# Changes to a minibinder against a SurA N-terminal domain-containing protein

The target was a SurA N-terminal domain-containing protein from Propionibacteriaceae.

Target sequence: MSVRQSRRGALGRHLAAAGTVAVLLSGCANHPTDAAVVDGTTISESSLQTTVRAAARALGAAPTDINQRAVLASLVQGAVVDEVAQERGVDVDPRARESLINTEPQLQAFAADPEAAPLAEALADVALVQQQLGPEAFSEAFLAVPVTVNPRYGTWDPTSQEGLTGTGSLSVESYTTP

Starting binder: MSEALRALRRLRRRGGFSSGSVFFILAFMRDARARRFFRRYRRNPPPAPPSAEELLRAFEEYLRENR

Predicted structure:
């Protein structure tokens, strides 16, 4: 059971997230330009910032008003469920994804912008894959996917609905006071 | 004024105001009180799912009590 965390041999698990970075790394440790790595698939800092700016546009807000941790957590969860779907043979129907996005005005707004669309797809796919597998199978598979998050964004907690929790000197919001 | 509250009021004016949209704004805006409100809601949800208007009203009340 503990060995399921081993790296899979699937190289090129299809396209680094929006990077032109052809980086030859000898180590798989946290790289300064990575926001997260999900089972070998990288979410770069530049990809995160592009998504944050697009989310700001869709929300009618300044980029500095966006919770970057929440955006990253959603992108990571989306990448995790992509691995879950592949591993469990779940076929995410593009029509079902489109239908789900169309039930929620804010998801529609994200999907209308190609730079925010990955956020809409991540949020939809989490719901669709969970619905298809049911809570027990989904939880088991979700918890098994290896994830590394740049510590500047917090600590990955796959049992938390938020996905990322605050750490370090700026984590005062983990307190229970009003 | 709370950035999340400003965004919620803007959304209500435009239409398409749903409880899901409220949660997205509470989650994605950089607003510490919105995050605390959202966490408290998730820890102790009401017995029936609230409407968007009920959520907005609850958040407004939270902000008044937690200035």
């Amino acid at each position: 059971m503990s060995v399921r965390q081993s790296r899979r041999g699937a190289l090129g698990r299809h396209l680094a997230a929006a990077g032109t970075v052809a980086v030859l790394l000898s180590g798989c440790a946290n790289h300064p330009t990575d926001a997260a790595v999900v089972d070998g698939t990288t979410i770069s800092e530049s990809s995160l910032q592009t998504t944050v700016r697009a989310a700001a546009r869709a929300l009618g807000a300044a980029p500095t008003d966006i919770n970057q941790r929440a955006v990253l957590a959603s992108l990571v969860q989306g990448a995790v469920v992509d691995e879950v779907a592949q591993e469990r043979g779940v076929d995410v129907d593009p029509r079902a994804r489109e239908s789900l996005i169309n039930t929620e005005p804010q998801l529609q707004a994200f999907a209308a912008d190609p730079e925010a669309a990955p956020l809409a797809e991540a949020l939809a796919d989490v719901a669709l894959v969970q619905q298809q597998l049911g809570p027990e199978a989904f939880s088991e598979a979700f918890l098994a996917v290896p994830v590394t998050v740049n510590p500047r964004y917090g600590t990955w907690d796959p049992t938390s609905q938020e996905g990322l929790t605050g750490t370090g000197s700026l984590s005062v919001e983990s307190y229970t006071t009003p | 004024m709370s950035e999340a509250l400003r965004a919620l009021r803007r959304l209500r004016r435009r239409g398409g105001f749903s409880s899901g949209s409220v949660f997205f704004i509470l989650a994605f805006m950089r607003d510490a009180r919105a995050r605390r409100f959202f966490r408290r809601y998730r820890r102790n949800p009401p017995p029936a799912p609230p409407s968007a208007e009920e959520l907005l009203r609850a958040f407004e009340e939270y902000l008044r009590e937690n200035r």

All structures here were modelled, and the effect of each change on binding was computed rather than measured.

## Step 1: S18F, R39F and Y62M

In silico, S18F, R39F and Y62M together lowered affinity sharply. The binder's loop residue S18 had hydrogen-bonded to target E104, which phenylalanine's side chain cannot do. R39 had only grazed target E162, and Y62 had no lasting contact. The variant could not be placed reliably on the target, so the lost hydroxyl was only one possible cause.

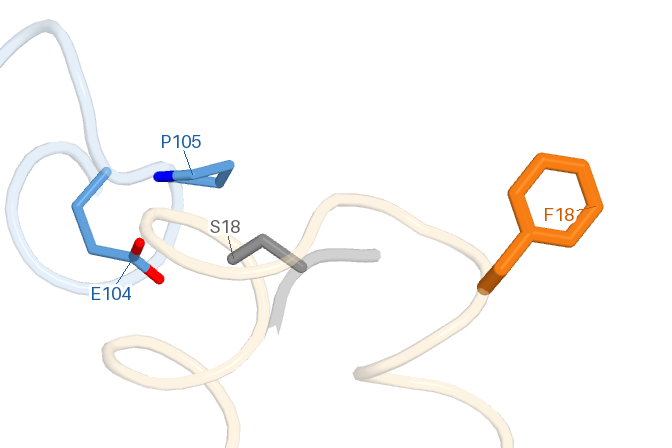
S18F near target E104 and P105, overlaid on the earlier pose, with the old side chain gray, the new one orange and target residues blue. Here and below, any dashes link polar atoms that lie close in one sampled model; only those that persist from model to model count as bonds in the text.

## Step 2: R35W

R35W was predicted to weaken binding. R35, in the binder's third helix, had just brushed target N67. Tryptophan replaced a flexible, charged side chain with a bulky ring that may have been hard to accommodate, but the modelled complex was too uncertain to tell.

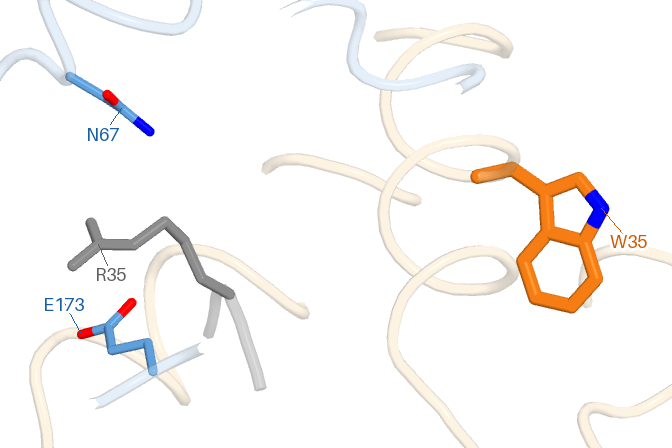
R35W near target N67 and E173, overlaid on the earlier pose.

## Step 3: G20F, R30P and A32S

With G20F, R30P and A32S, the binder's predicted hold was far weaker, and no dependable arrangement emerged. G20 had lain at the edge of target E104, and A32 had no regular partner. The binder's loop residue R30 had packed against target D65 and I66 and made a backbone-to-backbone hydrogen bond with D65. Proline lacks an amide hydrogen and restricts the backbone, so it may have disrupted that pairing.

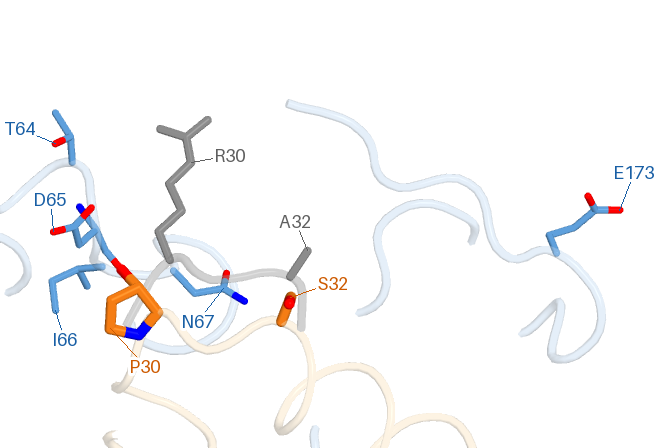
R30P and A32S with target T64, D65, I66, N67 and E173.

## Step 4: I25M, A32M and R36E

The binder with I25M, A32M and R36E was a much weaker predicted hit than the current lead, still the starting design. I25, in the second helix, had lightly touched target L59, while A32 and R36 had no persistent contacts. The variant's placement was uncertain, and these sparse contacts did not explain the loss.

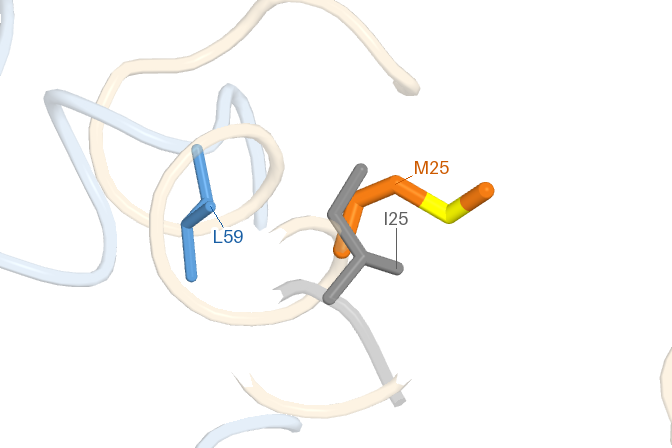
I25M beside target L59, overlaid on the earlier pose.

## Step 5: G20L, R30P and R35Q

In silico, G20L, R30P and R35Q cut affinity severely, leaving no trustworthy model of the complex. As in step 3, the binder gained bulk at position 20, near target E104, and a proline where it had paired with target D65. Either could have been responsible, and the part played by R35Q, near target N67, could not be separated.

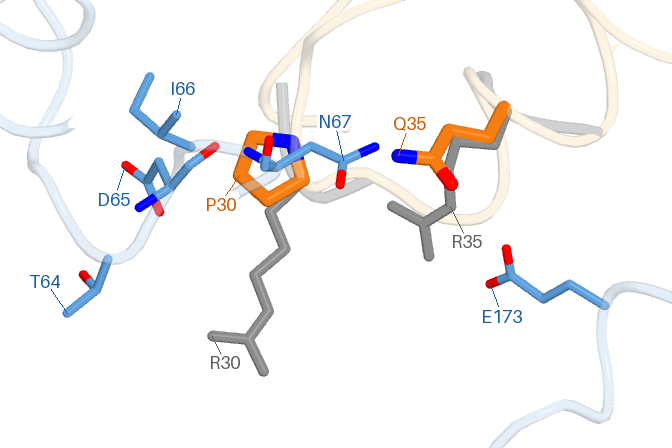
R30P and R35Q with target T64, D65, I66, N67 and E173, overlaid on the earlier pose.

## Step 6: S21N, R42E and Y62F

S21N, R42E and Y62F were expected to weaken binding. Binder S21 had hydrogen-bonded to target E104 through both backbone and side chain, R42 had packed and hydrogen-bonded with target Q161, and Y62 had no stable partner. The new pose was unresolved. Asparagine may have altered the bonding geometry, or glutamate may have been repelled by target E162.

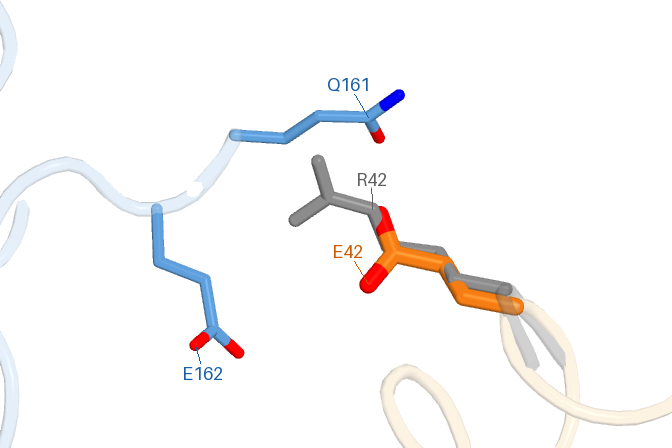
R42E near target Q161 and E162, overlaid on the earlier pose.

## Step 7: F28L, R30K and A32E

In the F28L, R30K and A32E variant, the modelled hold was weaker. Binder F28, in the second helix, had packed against target A70, V71, F110, L119 and L123. Leucine reached L59, A70 and F110 and kept the backbone hydrogen bond to target N67.

Binder K30 preserved arginine's contacts and added a hydrogen bond to the backbone of target T64. E32 found no partner, and binder F24 stopped packing on target E104. Reduced packing or the added negative charge might have mattered, but neither was tested alone.

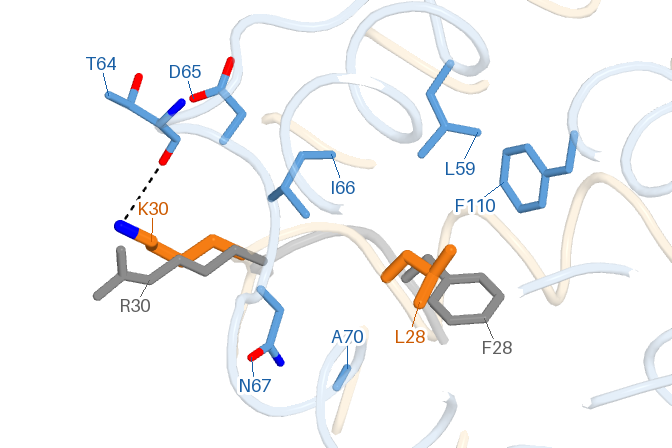
F28L and R30K with target L59, T64, D65, I66, N67, A70 and F110.

## Step 8: A32S

The A32S binder was predicted to be comparable to the current lead, and the change was not kept. Neither side chain engaged the target consistently from this third-helix position. This suggested that the loss in step 3 came from G20F, R30P or both.

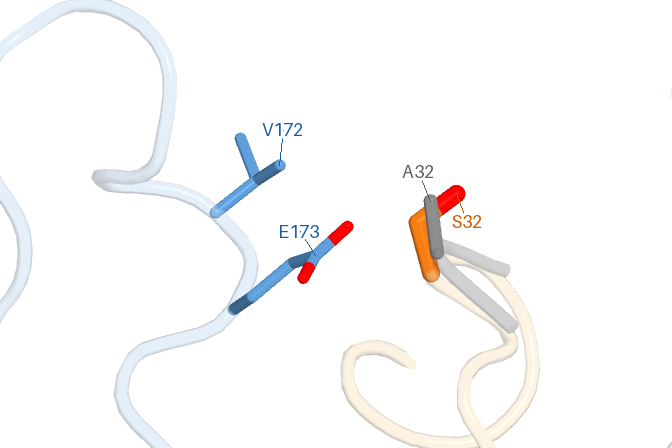
A32S near target V172 and E173.

## Step 9: R10A, R30E and R39V

In silico, R10A, R30E and R39V lowered affinity. Alanine removed the hydrogen bond from R10, in the binder's first helix, to the backbone of target G60. E30 kept its backbone pairing with target D65 but lost packing on I66, and it put an acid beside an acid. V39 gave up a faint contact with target E162, and binder F28 no longer packed on target F110. Removing these arginines plausibly made the binder less suited to an acidic surface.

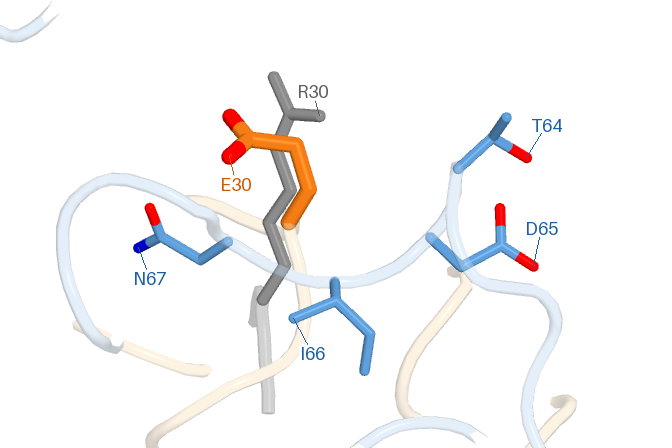
R30E with target T64, D65, I66 and N67.

## Step 10: Y62R

Y62R was predicted to weaken binding greatly, and the variant found no convincing position on the target. Y62, in the binder's fourth helix, had made no sustained target contact, so the interface offered no explanation. Its ring may have supported the binder's own fold. Both earlier variants with a change here had also fared worse, though each carried other changes.

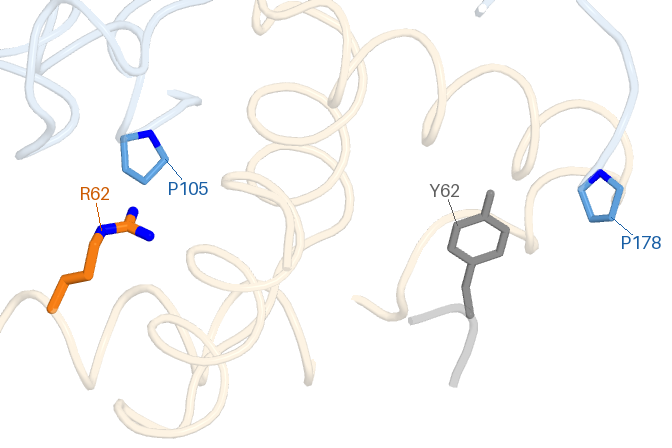
Y62R with target P105 and P178, overlaid on the earlier pose.

## Step 11: F24I

In the F24I variant, the predicted hold was stronger, and it became the current lead. F24, in the binder's second helix, had packed on target E104, Q106, L107 and L123. Isoleucine kept Q106 and L107, left the others and reached F110.

Binder S21 gained packing on target Q106 and a hydrogen bond to its backbone, and binder R10 gained packing on target G60, although binder F28 lost target V71. The smaller, branched side chain probably let the helix settle more snugly.

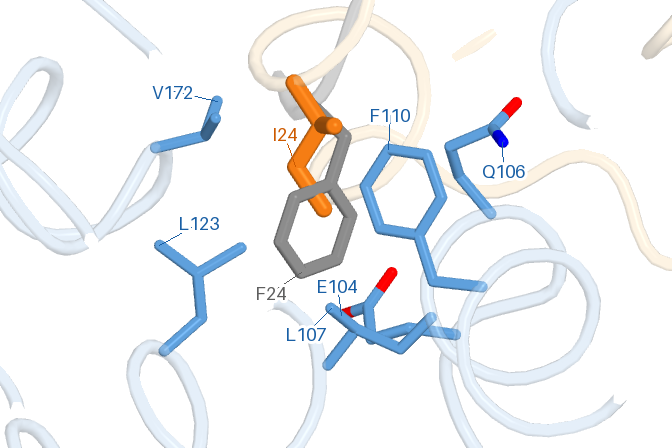
F24I with target E104, Q106, L107, F110, L123 and V172.

## Step 12: L8I, F28L and A58R

The binder with L8I, F28L and A58R was a stronger predicted hit than the current lead, and all three changes were carried forward. Binder positions 8 and 58 made no steady contact before or after. L28 gave up target L119 and L123, regained V71, and kept A70, F110 and the backbone bond to N67.

Binder R30 now packed on target N67 and binder R39 on target E173, while binder A27 lost its hydrogen bond to N67. F28L had also appeared in the poorer variant of step 7, so its value may have depended on I24 or on the accompanying changes.

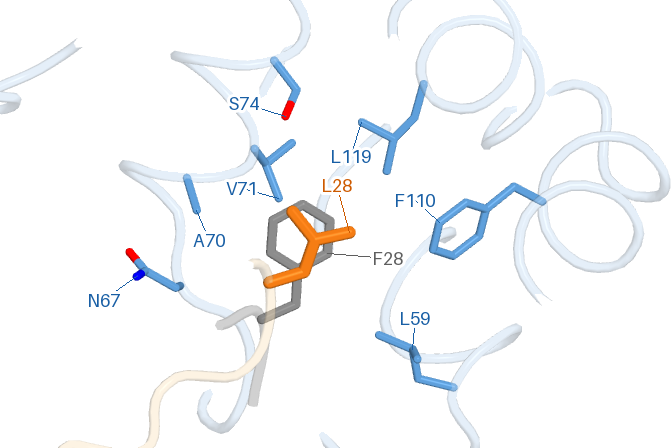
F28L with target L59, N67, A70, V71, S74, F110 and L119.

## Step 13: G16E, G20R and R30A

In silico, G16E, G20R and R30A lowered affinity steeply. Where the glycines had scarcely made contact, binder E16 packed on target P105 and binder R20 on target E104. A30 kept the packing and backbone pairing at its site but lost the hydrogen bond that R30 had by then formed to the backbone of target T64.

The binder shifted, and its R42 gained a hydrogen bond to the backbone of target Q161. Its R10, S21 and R39 lost packing on target G60, Q106 and E173, respectively. Filling the space beside the glycines may have displaced more useful contacts.

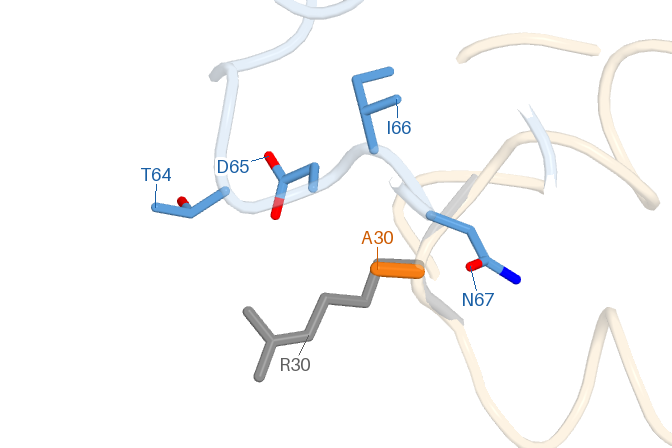
R30A with target T64, D65, I66 and N67.

## Step 14: E3R, S18T and R35Q

E3R, S18T and R35Q were predicted to improve binding, and this variant became the current lead. In the binder's first helix, E3 had placed a negative charge against target D65, whereas arginine kept the packing and formed a salt bridge. T18 retained the hydrogen bond to target E104 and, with its extra methyl group, also packed on target P105. Like R35, Q35 only skimmed target N67.

The pose moved, and binder I25 and R39 lost packing on target Q106 and E173, respectively. The charge reversal and added packing were both plausible sources of the gain.

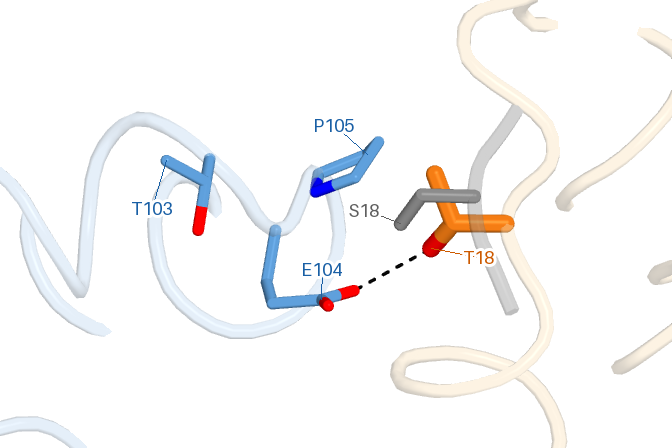
S18T with target T103, E104 and P105.

## Step 15: R10L, G15T and R30Y

In the R10L, G15T and R30Y variant, the computed hold was far weaker, so the current lead stood. Binder R10 had hydrogen-bonded to the backbone of target L59 and G60, which leucine could only graze. Y30 kept the packing and the pairing with target D65 but lost the hydrogen bond to T64. T15, like glycine, hardly reached target P105. The lost arginine hydrogen bonds were the likeliest explanation.

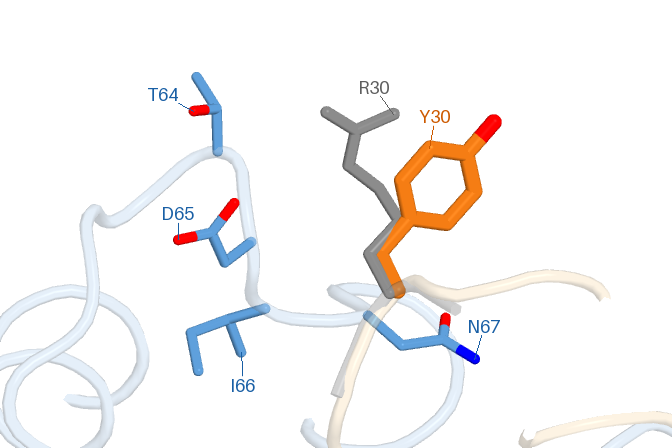
R30Y with target T64, D65, I66 and N67.

## The final design

The best design came from step 14 and carried E3R, L8I, S18T, F24I, F28L, R35Q and A58R. It was predicted to bind far better than the start, with a confidently modelled interface.

Final binder: MSRALRAIRRLRRRGGFTSGSVFIILALMRDARAQRFFRRYRRNPPPAPPSAEELLRRFEEYLRENR

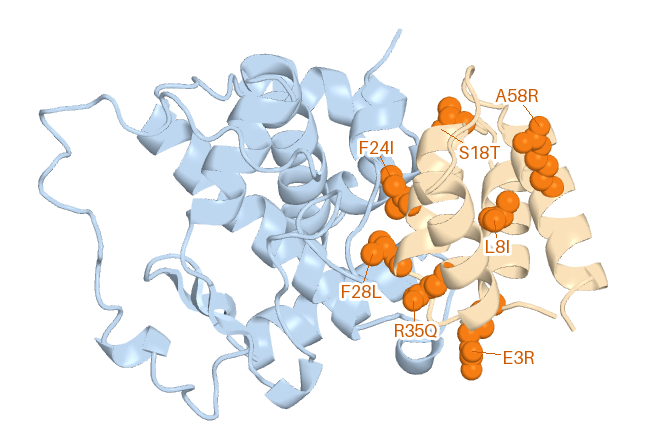
The whole final complex, with the target pale blue, the binder pale orange and side chains that differ from the start as orange spheres.

## What this target wants from a binder

The predictions favored medium-sized aliphatic side chains on the binder's second helix: I24 against target Q106, L107 and F110 and, alongside it, L28 against target A70, V71 and F110. Only F24I was a gain shown in isolation. Small hydroxyl side chains at binder positions 18 and 21 suited target E104.

The favored design also had arginines at binder positions 3, 10 and 30, meeting target D65, the L59–G60 backbone and the T64 backbone, respectively. The backbones of binder residues 28 and 30 paired with target N67 and D65.

The predictions argued against the binder changes R35W and Y62R. With less certainty, since these came in combinations, they also disfavored acids facing target D65, bulk at binder position 20, proline at 30 and the loss of R10 or R30.